Fitting a minibinder to a methionine-rich patch on a PAAR domain

A phenylalanine sits in a surface loop, with a crowd of methionines around it. It marks our site on the target, a zinc-binding Pro-Ala-Ala-Arg (PAAR) domain protein from Burkholderiaceae that is involved in type VI secretion. All structures and binding effects described here are computed estimates, and none has been tested by experiment.

Target sequence: MHRKMIVQGDKTTKNGVVTTGDPTMTCGGKPLAFVGAEVSCPACNSTGKIANVMPYMPMTFCGGKQVALEDDICLCKCDPAPKLIASQSDMVMTM

Starting binder sequence: DKEQRKAIKKYQKLDRLAKKGKLKKAKRAYRKLVKYVKKAKSHKNFYKLMLKQAKLILKKAKAAQ

In silico complex, binder last:
């Protein structure tokens, strides 16, 4: 099984948008998102933060940043938390 | 995927050594990581990013001395 990495600009299942990425970590020219990155969520009118969901391989980039993966959750006011949708398939974490 | 998992473990060792300030050992871990991912059959763009991040970690650790 493999989970695609999330980039800034990727959406959630509730039309949220990942607004934060790290420009030193790019995929296809777009900054990669990470755990704690912000998501603007219109469904509940709040700013959420990305949290990892198992399974994943722990790996922190410079600055302690753990990459975000498809089907990670957006911790906003929505219940249940929306899931992240990946727009790229080049960089994946394969478990 | 044993290949990617082993590469990640080598990267994690480099990160731990750099955080402890053991730069000589961290640089050695970097060379071993490069040698391993050079032979990689898949995930090449991921490893390119991983090596770039490893260099940044070493650079920051050197500057903190």
């Amino acid at each position: 099984m493999h989970r695609k990495m999330i980039v800034q600009g990727d959406k959630t299942t509730k039309n949220g948008v990942v607004t934060t990425g790290d420009p030193t970590m790019t995929c296809g020219g777009k900054p990669l998102a990470f755990v704690g990155a912000e998501v603007s969520c219109p469904a509940c009118n709040s700013t959420g933060k990305i949290a990892n969901v198992m399974p994943y391989m722990p790996m922190t980039f410079c600055g302690g940043k753990q990459v975000a993966l498809e089907d990670d959750i957006c911790l906003c006011k929505c219940d249940p938390a929306p899931k992240l949708i990946a727009s790229q398939s080049d960089m994946v974490m394969t478990m | 995927d044993k290949e990617q998992r082993k590469a990640i473990k080598k990267y994690q060792k480099l990160d731990r050594l750099a955080k402890k300030g053991k730069l000589k050992k961290a640089k050695r871990a970097y060379r071993k990581l490069v040698k391993y991912v050079k032979k990689a059959k898949s995930h090449k763009n991921f490893y390119k990013l991983m090596l770039k991040q490893a260099k940044l970690i070493l650079k920051k650790a050197k500057a903190a001395q």

The 65-residue binder uses its first and third helices to meet that phenylalanine, Phe61, and the surrounding loops and strand. Replacements are always in the binder, and each variant is built on and compared with the current lead, initially the starting design.

What does N45D/M50Q/K60V do? In the binder's third helix, Asn45 hydrogen-bonds to target Asp90, Met50 rests on target Met59, and Lys60 touches target Cys62. Prediction: strongly deleterious, with no reliable bound structure. Aspartate may repel Asp90, and glutamine is a more polar partner for Met59, but the effects cannot be separated.

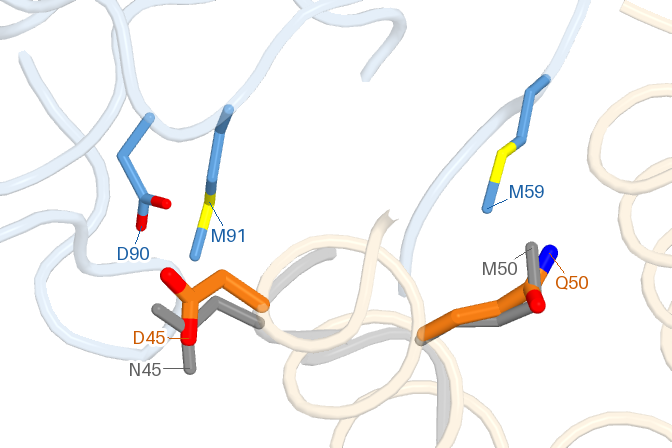
N45D/M50Q laid onto the earlier pose near target Met59, Asp90 and Met91, with old side chains gray, new ones orange and target residues blue. Dashes in these pictures mark polar contacts in a single prediction; the discussion ignores those that don't recur across predictions.

How does F46L/L56M fare? On the same helix, Phe46 lies against target Met5 and Met59, and Leu56 against target Cys62. Prediction: binding is boosted, and this becomes the current lead. Leu46 keeps Met5 and trades Met59 for Met91, while Met56 reaches target Thr24 as well as Cys62. Binder Gln4 adds a hydrogen bond to target Thr94. Flexible nonpolar side chains may settle more easily here, though neither replacement earns the credit alone.

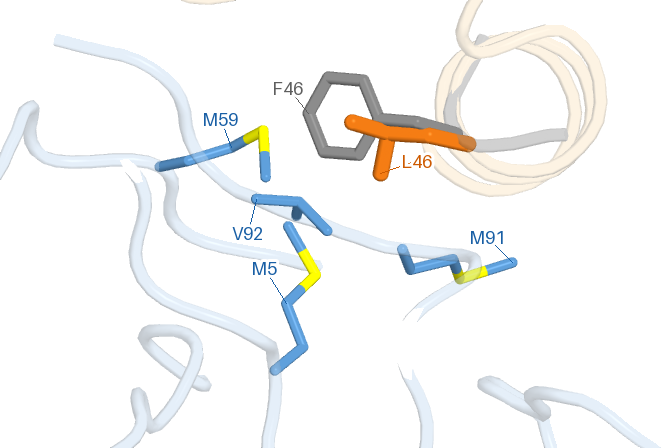
F46L beside target Met5, Met59, Met91 and Val92.

What about H43M/N45K/L49W? Binder His43, in a loop, grazes target Val92 and Thr94. Asn45 bonds to target Asp90, and Leu49 nestles among target Met25, Phe61 and Met91. Prediction: much weaker binding, without a dependable pose. Tryptophan may be too large for the leucine's space, and lysine, despite its attractive charge, may not reproduce asparagine's short-range bond.

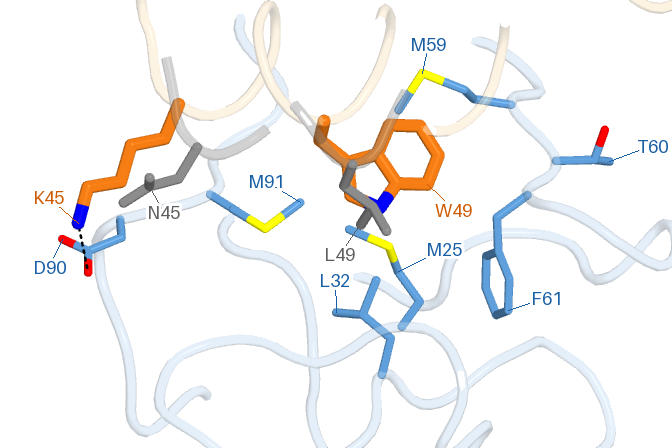
L49W/N45K near target Met25, Phe61, Asp90 and Met91.

Next, how does H43L/L49F/M56K compare? It changes the same lightly engaged histidine and enclosed leucine, plus the binder methionine lying on target Thr24 and Cys62. Prediction: very harmful, and again the complex cannot be modelled with confidence. A rigid ring at 49 or a charge at 56 could each disturb the nonpolar packing.

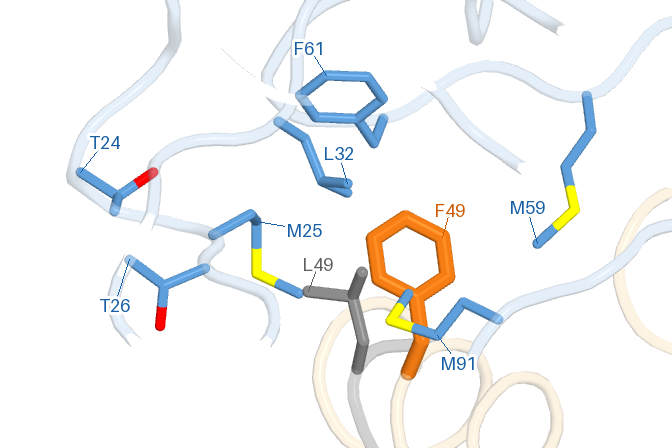
L49F among target Met25, Leu32, Phe61 and Met91.

What happens with K2R/K55R/A61L? Binder Lys2, near the start of the chain, and Lys55 and Ala61, in the third helix, have no lasting contact with the target. Prediction: beneficial, so all three join the current lead. The new side chains also stay clear of the target. Elsewhere, binder Asp1 gains a hydrogen bond to target Thr94, and Leu46 loses target Met91. The contacts do not readily explain the gain, which may come indirectly through the binder's helices.

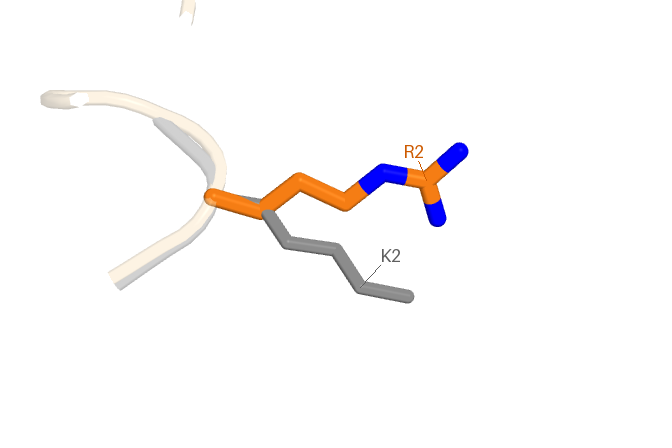
K2R, with no target residue close enough to draw.

Does K6R/K9R make a difference? In the binder's first helix, Lys6 has no steady partner and Lys9 leans on target Met57. Prediction: neutral, leaving the current lead in place. Arg6 remains free and Arg9 still meets Met57, probably because arginine offers a similar charge and hydrocarbon stem.

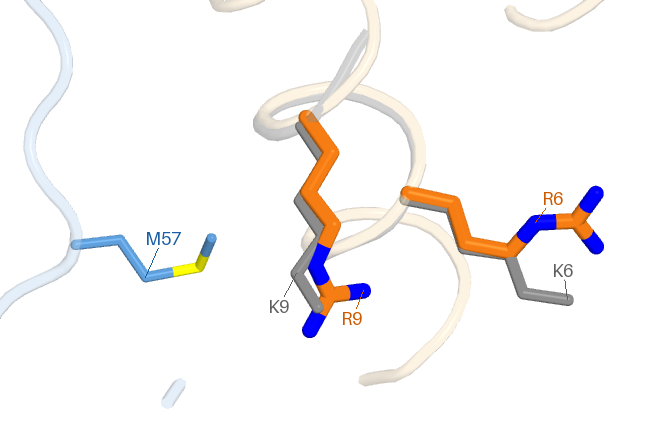
K6R/K9R near target Met57.

And K9R/A54S? This pairs the replacement beside target Met57 with one at binder Ala54, a third-helix residue away from the contacts. Prediction: harmless, but no advance. Arg9 now only brushes Met57, Ser54 finds no partner, and binder Met50 slips off target Met59. That last contact appears dispensable here.

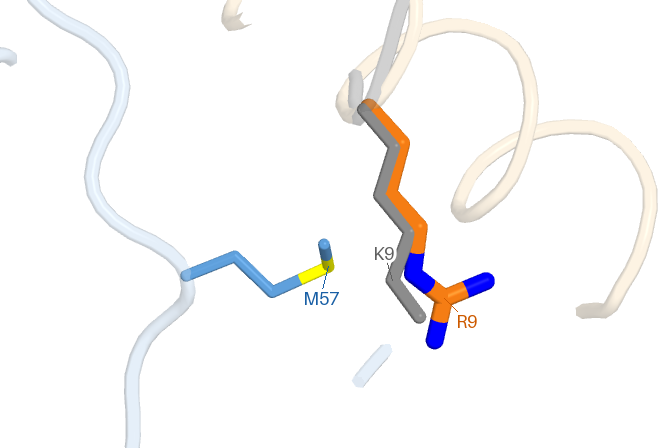
K9R next to target Met57.

What comes of L46F/L49F? Binder Leu46 currently touches target Met5, while Leu49 meets target Met25, Phe61 and Met91. Prediction: the modelled interaction gets weaker. Phe46 regains Met59, and Phe49 extends its reach to target Met5, Leu32, Met59 and Val67. Binder His43 now bonds to target Thr94, but Asp1 and Gln4 lose hydrogen bonds to it, and Ile8 leaves Met59. The rings may win their contacts by displacing the first helix.

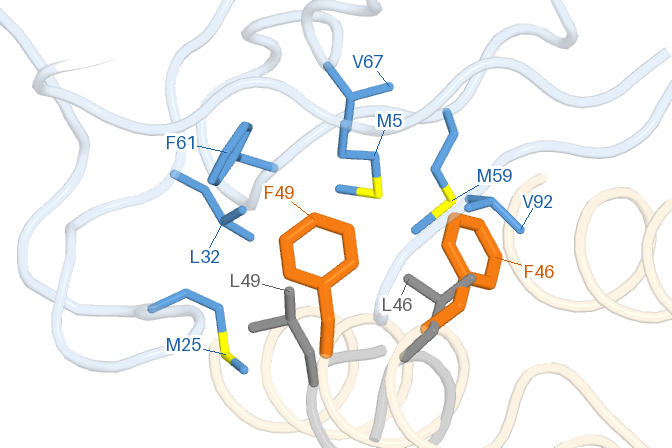
L46F/L49F amid target Met5, Met25, Leu32, Met59, Phe61 and Val67.

Where does K9R/K35R/A54S land? Binder Lys9 rests on target Met57, whereas Lys35, in the second helix, and Ala54 make no steady contact. Prediction: essentially unchanged binding, and the current lead stays. Arg9 skims Met57, and binder Met50 again lets go of target Met59. Arg35 and Ser54 remain outside the interface, which likely explains their tolerance.

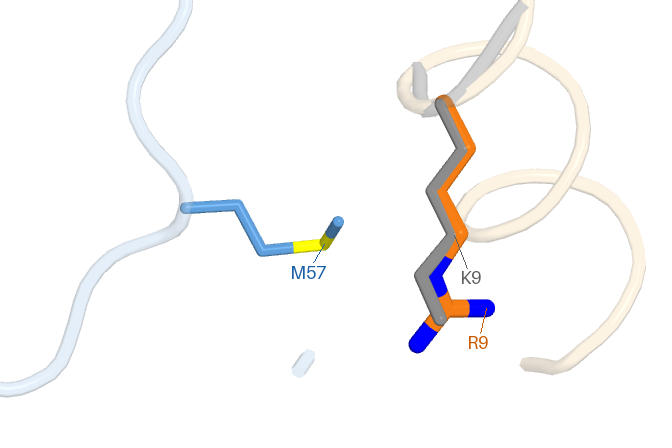
K9R alongside target Met57.

What is the effect of N45K/L46A? These binder neighbours contact target Asp90 and Met5, respectively. Prediction: binding is sharply diminished, and no convincing pose emerges. Alanine is probably too short to cover Met5, and the asparagine's hydrogen bond is removed at the same time.

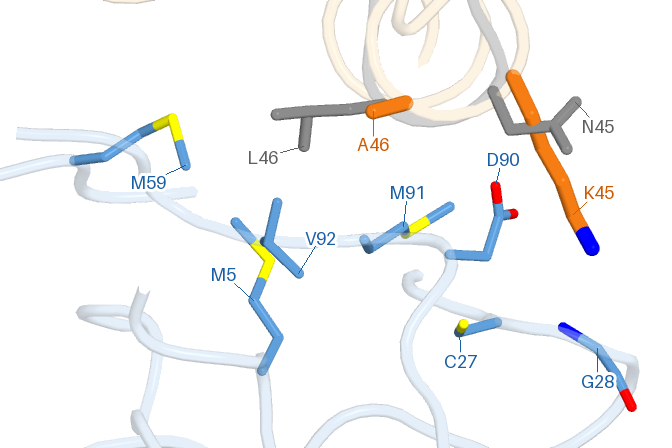
N45K/L46A laid onto the earlier pose near target Met5, Asp90 and Met91.

How about Q53N/K60M? Binder Gln53 lies on target Phe61 and hydrogen-bonds to the backbones of target Thr24 and Cys62, while Lys60 touches Cys62. Prediction: markedly deleterious. Asn53 packs against Met25, Phe61 and Cys62 and keeps the Cys62 bond, but misses Thr24. Met60 still meets Cys62. The first helix also shifts toward target Met93 and Met95, giving up hydrogen bonds to Thr94. Asparagine, one carbon shorter, may be unable to bridge the two loops.

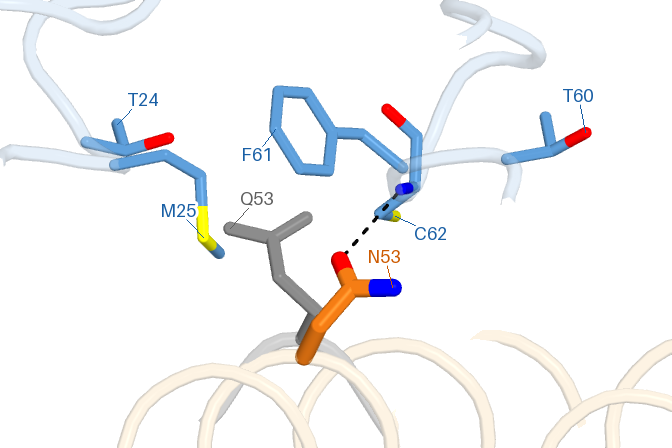
Q53N near target Thr24, Met25, Phe61 and Cys62.

What does K9R/Y11F/K52L bring? Binder Lys9 touches target Met57. Tyr11 lies along target Met59, Thr60 and Phe61 and bonds to the Thr60 backbone, and in the current lead Lys52 bonds to the backbone of target Thr24. Prediction: far weaker binding, with no trustworthy pose. Since K9R is tolerated in other variants, suspicion falls on the lost tyrosine hydroxyl, the lost lysine amine, or both.

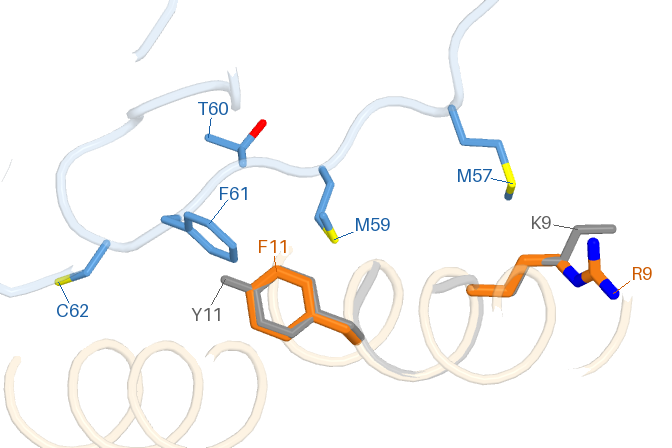
K9R/Y11F laid onto the earlier pose near target Met57, Met59, Thr60 and Phe61.

How does Y36F/L49F/R55K turn out? Binder Tyr36 and Arg55 lack steady target contacts, and Leu49 sits against target Met25, Phe61 and Met91. Prediction: highly harmful. Phe49 keeps those partners and adds Leu32, while Phe36 and Lys55 stay off the target. However, binder Asp1 and Gln4 lose bonds to target Thr94, and Lys52 loses its bond to target Thr24. Every variant with a ring at 49 has fallen behind, suggesting crowding, though other replacements always accompany it.

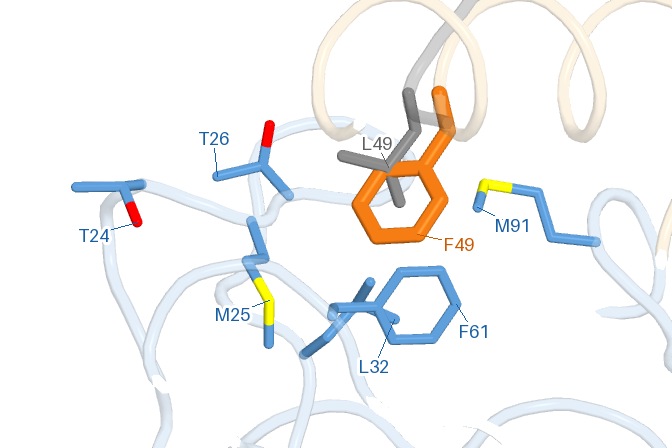
L49F beside target Met25, Leu32, Phe61 and Met91.

What follows from Q12L/L46F/M56L? Binder Gln12 hydrogen-bonds to the backbone of target Pro58. The other two replacements restore starting residues where Leu46 touches target Met5 and Met56 touches target Thr24 and Cys62. Prediction: binding is diminished. Leu12 cannot make the hydrogen bond and hardly reaches Pro58 or Thr60. Phe46 adds Met59, and Leu56 retains both partners. Binder Gln53 gains a bond to Thr24, but Lys52 loses one, and bonds to target Thr94 go too. The polar losses plausibly outweigh the added packing.

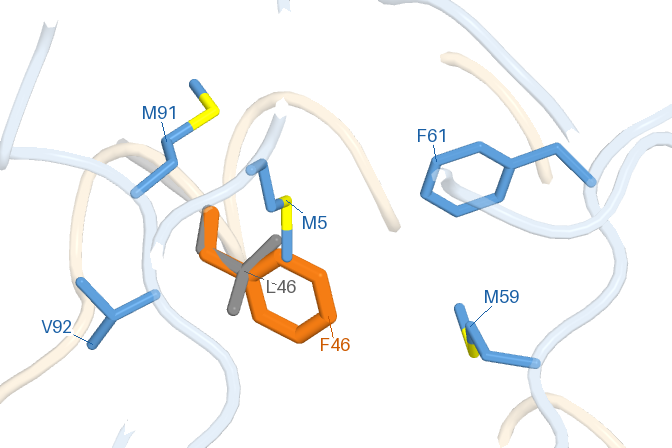
L46F near target Met5, Met59 and Met91.

What does M50E/I57V change? In the third helix, binder Met50 covers target Met59 and Ile57 touches target Cys62. Prediction: the modelled interaction gets much weaker, and its geometry is uncertain. Merely losing the Met59 contact is tolerated in other variants, so the cost may lie in placing a charge by that nonpolar surface, or in valine's shorter reach.

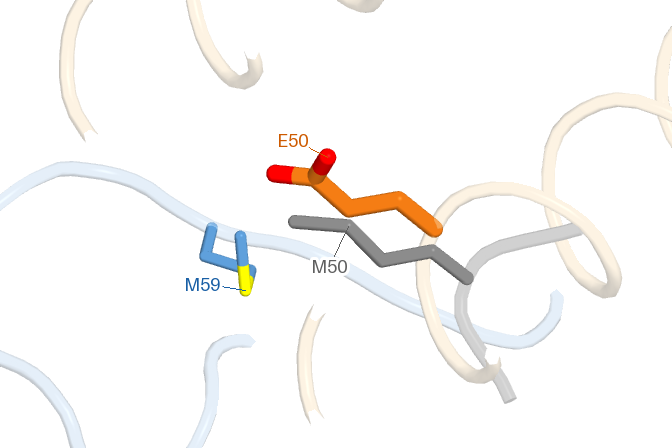
M50E next to target Met59.

How does Q12L/N45L/L46I perform? Binder Gln12 and Asn45 hydrogen-bond to target Pro58 and Asp90, and Leu46 rests on target Met5. Prediction: severely deleterious, without a reliable complex. Leucine can replace neither hydrogen bond, and isoleucine's branching close to the backbone may suit this helix less well.

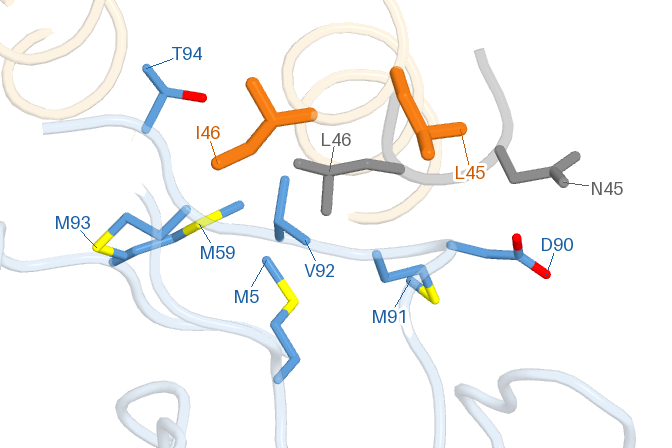
N45L/L46I near target Met5, Asp90 and Met91.

And what of Q12R/L46Y/M56L? The outgoing binder residues meet the target at the Pro58 backbone, at Met5, and at Thr24 and Cys62, respectively. Prediction: it binds far more weakly, with no well-defined pose. Arginine may overshoot the backbone bond, and tyrosine brings bulk and a hydroxyl to a greasy patch, but the individual contributions are unresolved.

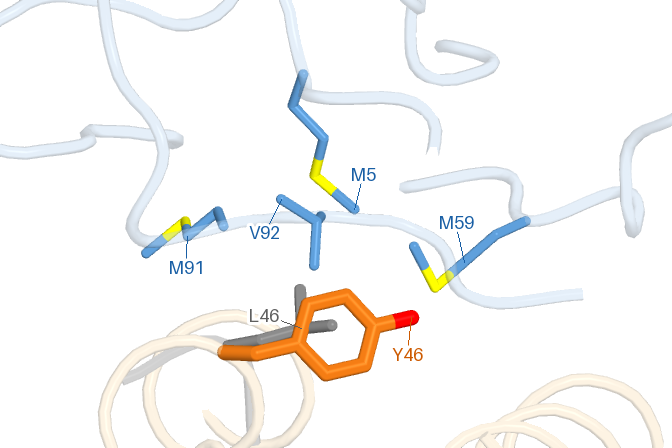
L46Y laid onto the earlier pose near target Met5, Met59, Met91 and Val92.

The best design overall carries K2R/F46L/K55R/L56M/A61L. It has a confidently modelled interface and is predicted to bind much more tightly than the starting design.

Final binder sequence: DREQRKAIKKYQKLDRLAKKGKLKKAKRAYRKLVKYVKKAKSHKNLYKLMLKQARMILKKLKAAQ

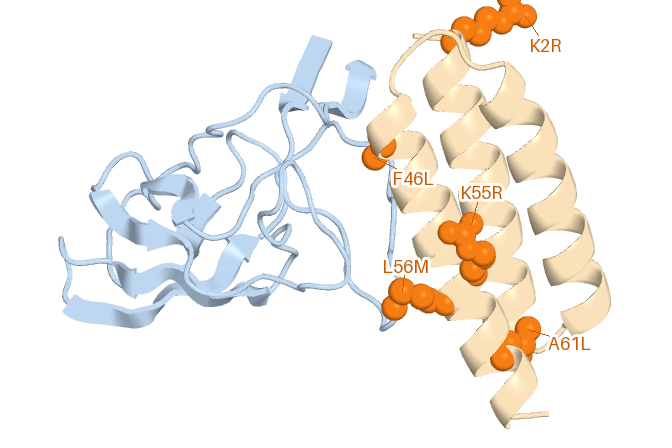
The final complex, with the target pale blue, the binder pale orange and side chains that differ from the start shown as orange spheres.

For this target, the predictions favor moderately sized nonpolar side chains against the methionines and Phe61: isoleucine at binder position 8, leucine at 46 and 49, and methionine at 50. Binder Met56 and Ile57 continue that surface toward target Cys62.

Around this core, they favor polar groups of the right length. Binder Asn45 pairs with target Asp90, and every variant replacing it loses a reliable pose. Binder Tyr11, Gln12, Lys52 and Gln53 reach the target backbone at Thr60, Pro58, Thr24 and Cys62, while Asp1 and Gln4 hold target Thr94. Lysine and arginine appear interchangeable at binder positions 6, 9 and 35.

Because the replacements come in groups, the cautions rest on patterns. The predictions argue against aromatic rings at 46 or 49, polar or charged residues at 50, shortening Gln53, and trading hydrogen bonds at the rim for extra nonpolar contact.